# Designing a minibinder for an MBL fold metallo-hydrolase

The target is an MBL fold metallo-hydrolase from Thermoproteota.

Target sequence: MPKYFLRFVLGVLDTNTYLVYDSDSLDAVVIDVGGDPSEVLDWVRRLDLRVHAVLATHGHFDHVLGAGAVRRALGVPLYMHRDDVQVAEETLSWYSRAFGGDVGKLEVDYALAGDCTLRFGSLELHVIHTTGHTPGSVSIYVPDLQALFSGDTLFAGTVGRTDLPGGSERALAESIRKIFRTLPLDTYVHPGHGPSTTLRRELRANPFVEDALAEGAGAQDLEKP

Starting binder sequence: MSDKEKTIMLSGIMLFELNYLYENGKMSKKEVVEKLEEFIKALENGDIKKMKRLVKRLIYGID

Predicted starting complex, target first:
């Protein structure tokens, strides 16, 4: 199977930036550019990759800080869920005011509206709207890798916080249930921060997942005729 | 990004997050002081790795 990814830990908050590619066709995408993309761009050149897109799993600044730079350097479109375009504007503005940098206006070329399948040559990406951490949070499933790029929805051992503006604990729990309902347990999870995991490991050992799934099961039982 | 820039940014993020949690009733004054003291110790030692760990634990609940 010729699909691979590289992980780059970028930015002050150690965001996991992913370069997903097909080694035969050289088709590629970049997910969550969390800082200076120089190393990402170096590997794009070294592997002679045909990058089709930059995607952001959500709009928090630490997942988009370098997205504009990759967009400009490679001449490729930026994808983000429409409900997070304002989140990106607001958090980048905060970043610029707090630290004196001018990261410029982030130009979103494709504002996604919900669950969809994107095809970039040989790459097939299943975008799943997994709201809760932010209104426009998505998780990106790549079937050929059997891998979910979960952003800040699901981490090894925990889940995304929901207390920042636009967050919703109820929506996050529903998104966790959606992930486990939709995807095989052997799915690898590559989060926005921290180590990789699997859905099976998180089902067994993540107390926030346990709580979300128990709540859904209880609600279903109560709703039975 | 230089160590100086990382230090400034991690400090700003830490202060913002502690203030946010305190003002929203998610963290007591005692807890804020304890976390700030731990962060200041890391800052004084120039321990960027420790500063990052403390910020990430506070924000994401991860190590």
């Amino acid at each position: 199977m010729p699909k691979y990814f590289l992980r780059f830990v970028l930015g002050v908050l150690d965001t996991n930036t992913y370069l997903v590619y097909d080694s035969d066709s050289l088709d590629a995408v970049v997910i969550d550019v969390g800082g200076d993309p120089s190393e990402v761009l170096d590997w794009v050149r070294r592997l002679d990759l045909r990058v089709h897109a930059v995607l952001a799993t959500h709009g928090h600044f630490d997942h988009v800080l370098g997205a504009g730079a990759v967009r400009r350097a490679l001449g490729v479109p930026l994808y983000m869920h429409r409900d997070d375009v304002q989140v990106a504007e607001e958090t980048l503005s905060w970043y610029s005011r707090a630290f004196g940098g001018d990261v410029g206006k982030l130009e979103v070329d494709y504002a996604l509206a919900g669950d969809c399948t994107l095809r970039f040559g040989s790459l097939e990406l299943h975008v799943i709207h997994t709201t809760g951490h932010t209104p426009g949070s998505v998780s990106i499933y790549v079937p050929d890798l059997q891998a979910l790029f979960s952003g800040d929805t699901l981490f090894a051992g925990t889940v995304g916080r929901t207390d920042l503006p636009g967050g919703s604990e109820r929506a996050l729990a529903e998104s966790i249930r959606k992930i486990f309902r939709t995807l095989p347990l052997d799915t690898y999870v590559h989060p926005g921060h921290g180590p990789s995991t699997t859905l099976r490991r998180e089902l067994r050992a993540n107390p926030f997942v346990e709580d979300a799934l128990a709540e859904g099961a209880g609600a279903q039982d109560l709703e039975k005729p | 990004m230089s160590d100086k820039e990382k230090t400034i940014m991690l400090s700003g993020i830490m202060l913002f997050e502690l203030n946010y949690l305190y003002e929203n009733g998610k963290m007591s004054k005692k807890e804020v002081v304890e976390k700030l003291e731990e962060f200041i110790k890391a800052l004084e030692n120039g321990d960027i790795k420790k500063m990052k760990r403390l910020v990430k634990r506070l924000i994401y609940g991860i190590d």

All structures and binding outcomes here are computed predictions, not laboratory measurements.

## Mutant 1

Q: Does changing the binder's isoleucine 13 to leucine enhance affinity over the starting design?

A: Yes, predicted affinity is enhanced, and this mutant becomes the current lead. In helix 1, the new leucine keeps isoleucine's contacts with the target's Leu13 and Phe99 and also reaches its Trp94. Branching farther from the backbone may suit this hydrophobic patch. Elsewhere, the backbone of binder Ile59 gains a hydrogen bond to target Arg161, and binder Tyr60 meets target Leu13.

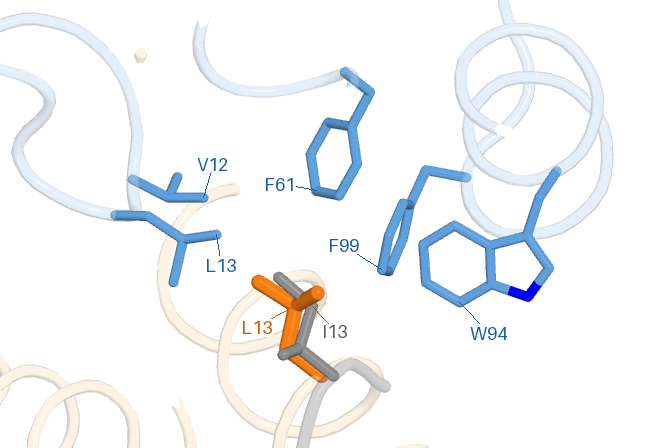
Isoleucine 13 (gray) to leucine (orange), with target Val12, Leu13, Phe61, Trp94 and Phe99 in blue. Dashes in these pictures mark polar contacts in a single prediction; the discussion ignores those that don't recur across predictions.

## Mutant 2

Q: For binding, is methionine 9 to glutamine an upgrade or a downgrade?

A: A predicted upgrade, so the substitution is carried forward. Like methionine, this helix 1 glutamine lies against target Val12, Tyr95 and Phe99. Its amide adds a hydrogen bond to that tyrosine, which probably explains the gain.

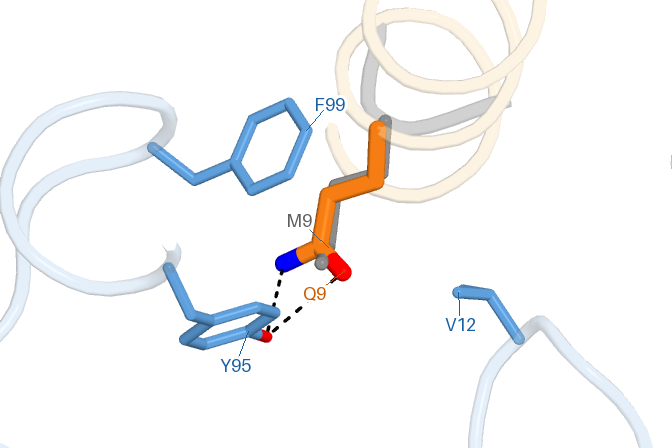
Methionine 9 to glutamine, beside target Val12, Tyr95 and Phe99.

## Mutant 3

Q: What is the effect of leucine 10 to methionine on binding?

A: Strongly negative, by prediction, and the current lead stands. Either side chain rests on target Val12 from helix 1, and binder Leu13 now touches that valine too. These contacts do not explain so large a loss.

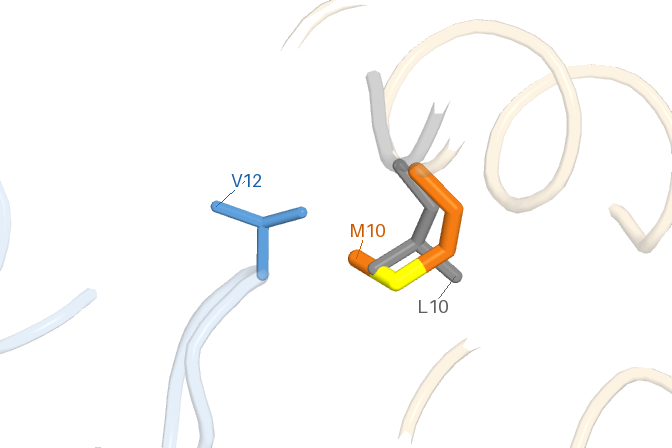
Leucine 10 to methionine, beside target Val12.

## Mutant 4

Q: How do phenylalanine 16 to methionine, tyrosine 20 to histidine and lysine 52 to arginine look together?

A: Unremarkable, with predicted binding about unchanged, so none is kept. In helix 1, Met16 preserves the contact with target Trp94. Binder His20 still lies against target Asp163 and Leu164 and hydrogen-bonds to the aspartate, as tyrosine does through that residue's backbone. In helix 3, Arg52 retains the salt bridge to target Asp14 and adds a hydrogen bond to the backbone of target Val12. Each replacement seems to do its predecessor's job, though opposing effects could cancel.

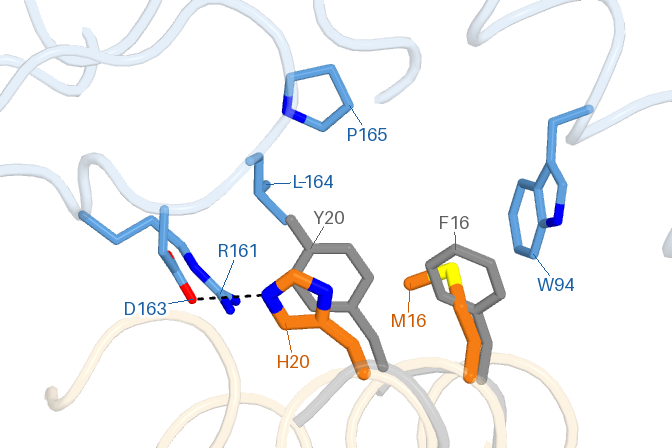
Tyrosine 20 to histidine and phenylalanine 16 to methionine, with target Trp94, Asp163 and Leu164.

## Mutant 5

Q: Does the binder lose or gain affinity with isoleucine 62 to valine?

A: It is predicted to lose affinity, so isoleucine stays. This residue, in the binder's closing loop, trades contact with target His193 for target Phe155. Valine is one carbon smaller and may be too short to sit well against the histidine.

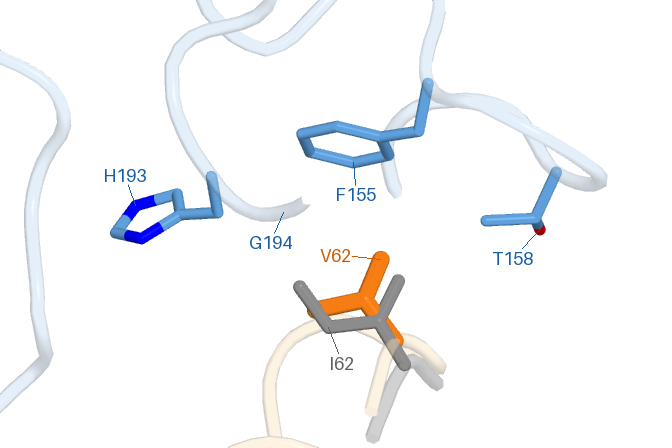
Isoleucine 62 to valine, near target Phe155, Thr158, His193 and Gly194.

## Mutant 6

Q: What happens to binding with methionine 1 to phenylalanine, leucine 10 to phenylalanine and phenylalanine 16 to glutamate?

A: Predicted binding deteriorates sharply, and all three are dropped. The mutant cannot be placed reliably on the target. In the current lead, Met1 at the chain's start makes no lasting contact, while Leu10 and Phe16 touch target Val12 and Trp94, respectively. A bulky ring could crowd the valine, and a charge could suit the tryptophan poorly, but the effects cannot be separated.

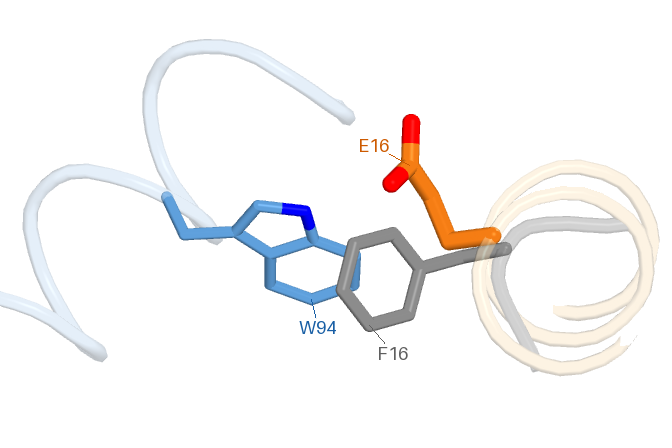
Phenylalanine 16 to glutamate, with target Trp94.

## Mutant 7

Q: Does the tyrosine 20 to aspartate mutant show enhanced affinity over the current lead?

A: No, predicted affinity is greatly diminished, and tyrosine remains. Binder Tyr20 covers target Asp163 and Leu164 and hydrogen-bonds to the former's backbone, whereas the mutant yields no trustworthy bound arrangement. Aspartate probably lacks the reach, and its negative charge may repel target Asp163.

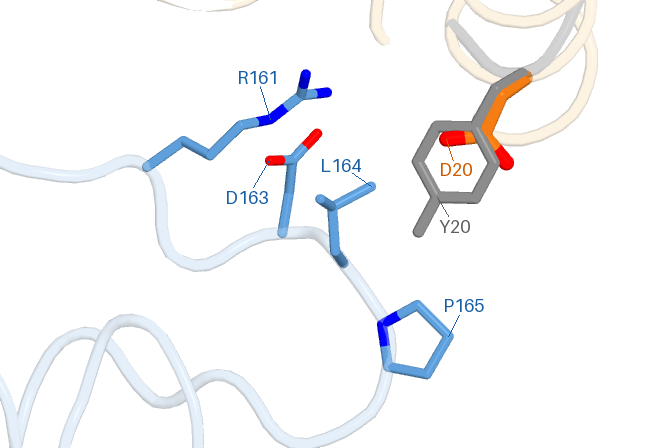
Tyrosine 20 to aspartate, overlaid on the current lead's pose, with target Arg161, Asp163, Leu164 and Pro165.

## Mutant 8

Q: Is glutamate 17 to tryptophan an upgrade or a downgrade for binding?

A: A large predicted downgrade, so it is discarded. The helix 1 glutamate forms a salt bridge with target Arg161, while tryptophan leans on target Leu164 instead. Binder Tyr20 and Lys56 also lose their packing against target Asp163 and Asp14, respectively. A new backbone hydrogen bond from binder Leu58 to target Arg161 apparently cannot make up for these losses.

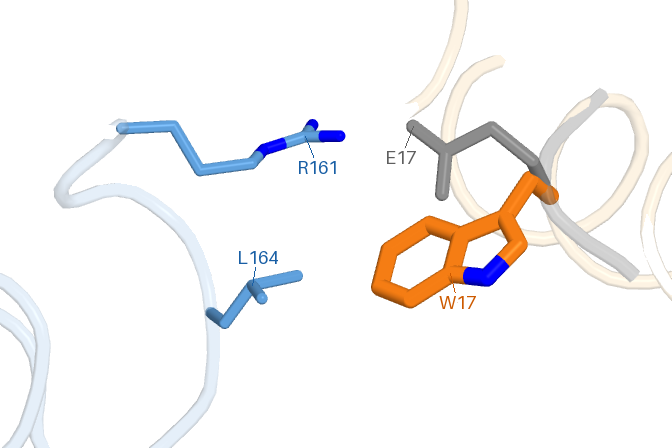
Glutamate 17 to tryptophan, beside target Arg161 and Leu164.

## Mutant 9

Q: In brief, what is the effect of lysine 56 to glutamate on binding?

A: The computed effect is strongly negative, and lysine stays. From helix 3, Lys56 lies against target Asp14 and forms a salt bridge with it. With glutamate, the binder's placement becomes uncertain, plausibly because reversing the charge turns attraction into repulsion.

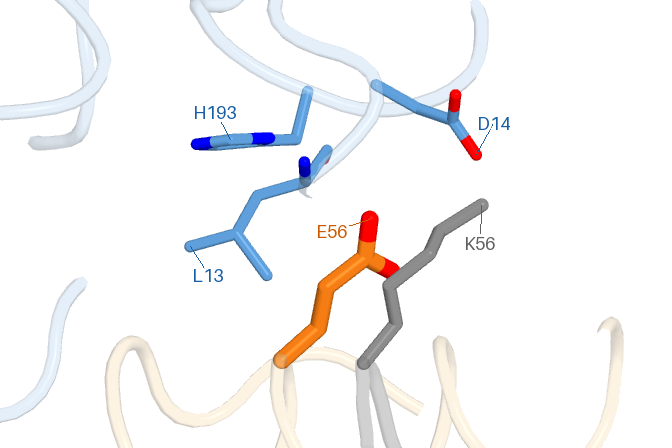
Lysine 56 to glutamate, with target Leu13, Asp14 and His193.

## Mutant 10

Q: How does lysine 52 to arginine look on its own?

A: Unremarkable: modelled binding is about the same, and the current lead stands. Arginine keeps the salt bridge to target Asp14, shifts its packing to target Val12 and hydrogen-bonds to that valine's backbone. Binder Lys26 also meets target Asp163. The extra contacts bring no clear benefit, suggesting that the shared positive charge is what counts.

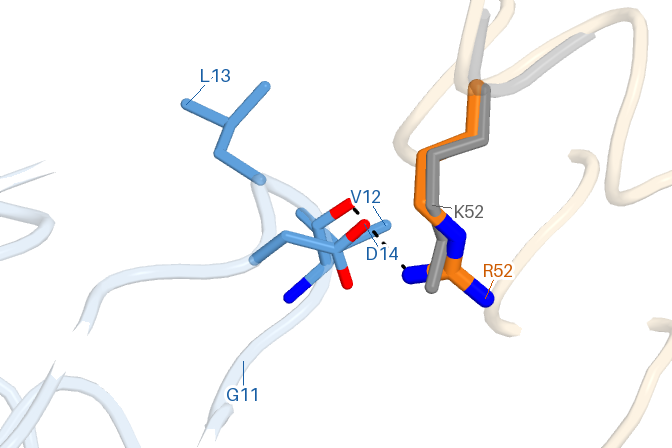
Lysine 52 to arginine, beside target Gly11, Val12, Leu13 and Asp14.

## Mutant 11

Q: Is affinity lost or gained with isoleucine 8 to valine, isoleucine 59 to methionine and tyrosine 60 to phenylalanine?

A: A gain is predicted, and this mutant becomes the current lead. Position 8 in helix 1 only grazes target Phe99 either way. In helix 3, Met59 adds contact with target Leu13 and keeps the backbone hydrogen bond to target Arg161. Binder Phe60 still sits against target Leu13 and His193 but lacks tyrosine's hydrogen bonds to target Asp62 and His193. Better hydrophobic packing may outweigh those bonds, though no single substitution can take the credit.

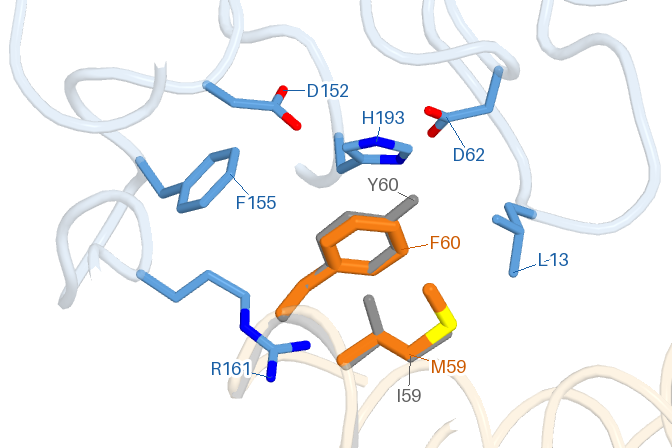
Tyrosine 60 to phenylalanine and isoleucine 59 to methionine, with target Leu13, Asp62, Arg161 and His193.

## Mutant 12

Q: What happens when the binder carries glycine 12 to arginine, valine 55 to leucine and methionine 59 to arginine?

A: Binding is expected to deteriorate, so none is kept. Positions 12 and 55 go from marginal to closer contact. In helix 1, Arg12 meets target Phe99 and hydrogen-bonds to the backbone of target Ala98, and in helix 3, Leu55 meets target Leu13. Binder Arg59 retains methionine's contacts but puts a positive charge near target Arg161, and binder Gln9 loses its packing against target Tyr95. The repulsion and lost packing may outweigh the additions.

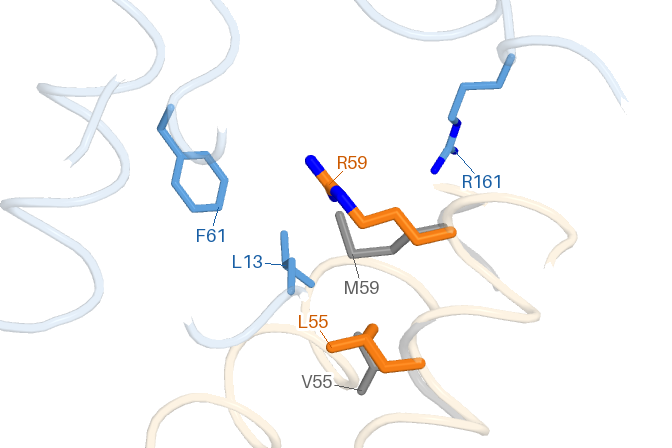
Methionine 59 to arginine and valine 55 to leucine, with target Leu13, Phe61 and Arg161.

## Mutant 13

Q: Does lysine 6 to glutamate enhance affinity over the current lead?

A: No, predicted affinity is comparable, and lysine is retained. Either residue only brushes target Val12 from helix 1, although binder Leu13 gains contact with that valine. This peripheral position has no charged partner, which may be why it tolerates a charge reversal.

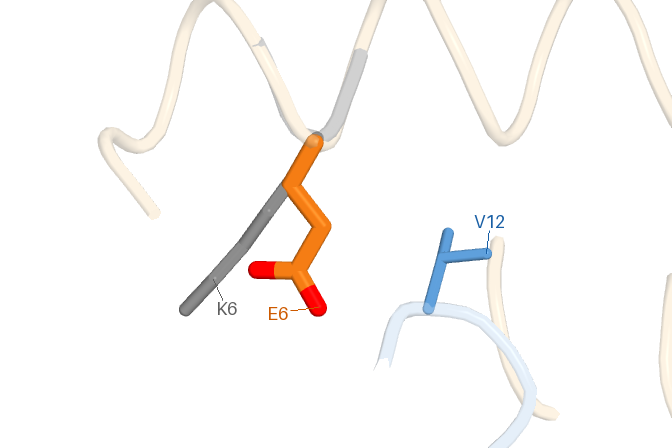
Lysine 6 to glutamate, near target Val12.

## Mutant 14

Q: Are lysine 26 to asparagine, methionine 59 to valine and phenylalanine 60 to methionine together an upgrade or a downgrade?

A: A downgrade in predicted binding, leaving the current lead in place. In a binder loop, Asn26 hardly reaches target Asp163, where lysine makes contact. Binder Val59 keeps the backbone hydrogen bond to target Arg161 but loses target Leu13, while binder Met60 still touches target Leu13 and His193. Thinner packing is a plausible cause, but it cannot be pinned on one substitution.

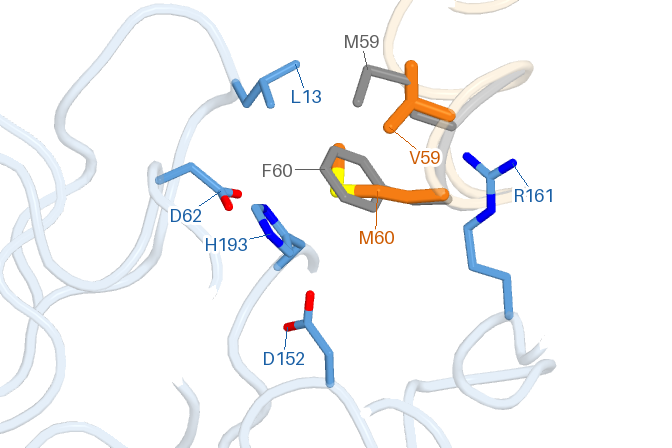
Phenylalanine 60 to methionine and methionine 59 to valine, with target Leu13, Arg161 and His193.

## Mutant 15

Q: What is the combined effect of glutamine 9 to leucine, phenylalanine 16 to tyrosine and leucine 58 to phenylalanine?

A: Strongly negative for predicted binding, so none is adopted. Binder Leu9 adds contact with target Trp94 but gives up the hydrogen bond to target Tyr95. Binder Tyr16 only skims that tryptophan, and position 58 in helix 3 stays marginal to target Arg161. Although binder Tyr20 gains target Pro165, binder Leu13 loses target Phe99, and binder Met59 loses its backbone bond to target Arg161. Several of these losses may contribute.

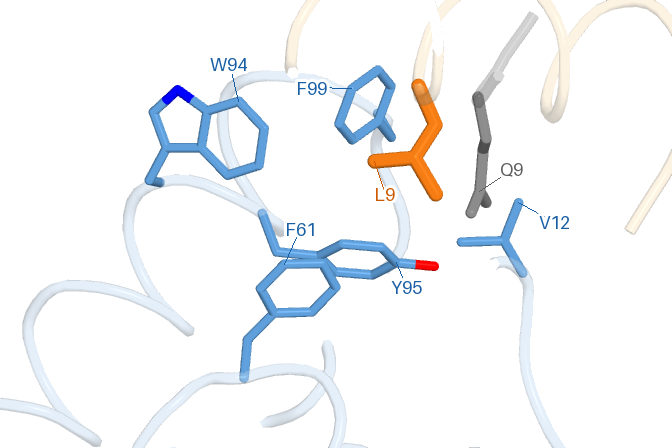
Glutamine 9 to leucine, with target Val12, Phe61, Trp94, Tyr95 and Phe99.

## What this target wants from a binder

The best design overall is mutant 11, predicted to bind far better than the start, with a confidently modelled interface. It carries isoleucine 8 to valine, methionine 9 to glutamine, isoleucine 13 to leucine, isoleucine 59 to methionine and tyrosine 60 to phenylalanine.

Final binder sequence: MSDKEKTVQLSGLMLFELNYLYENGKMSKKEVVEKLEEFIKALENGDIKKMKRLVKRLMFGID

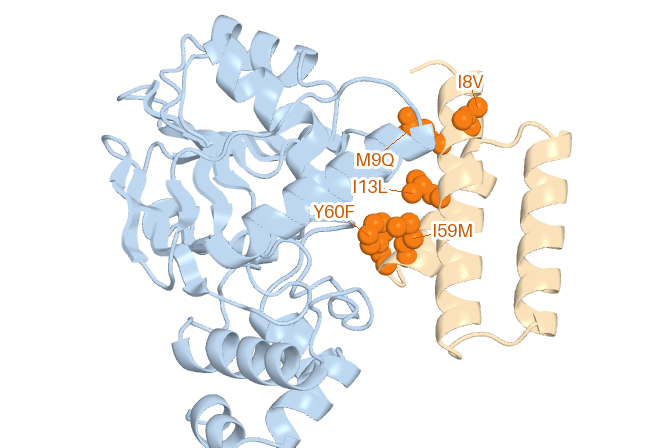
The final complex, with the target pale blue, the binder pale orange and side chains that differ from the start as orange spheres.

In helix 1, the predictions favor leucines at 10 and 13 and a hydrophobic residue at 16, facing the target patch of Val12, Leu13, Phe61, Trp94 and Phe99. At binder position 9 they favor glutamine, which both packs and hydrogen-bonds to target Tyr95. Toward the binder's other end, they favor nonpolar Met59, Phe60 and Ile62 over the surface formed by target Leu13 and His193.

The predictions also favor complementary polar groups: Glu17 opposite target Arg161, positive residues at 52 and 56 opposite target Asp14, and a hydrogen-bonding ring at 20 against target Asp163 and Leu164.

They argue against acidic residues at binder positions 20 and 56, tryptophan at 17, methionine at 10 and valine at 62. Less certainly, since these come in combinations, they disfavor a negative charge at 16 and a positive one at 59. Added contacts alone do not ensure better predicted binding, especially when existing ones are lost.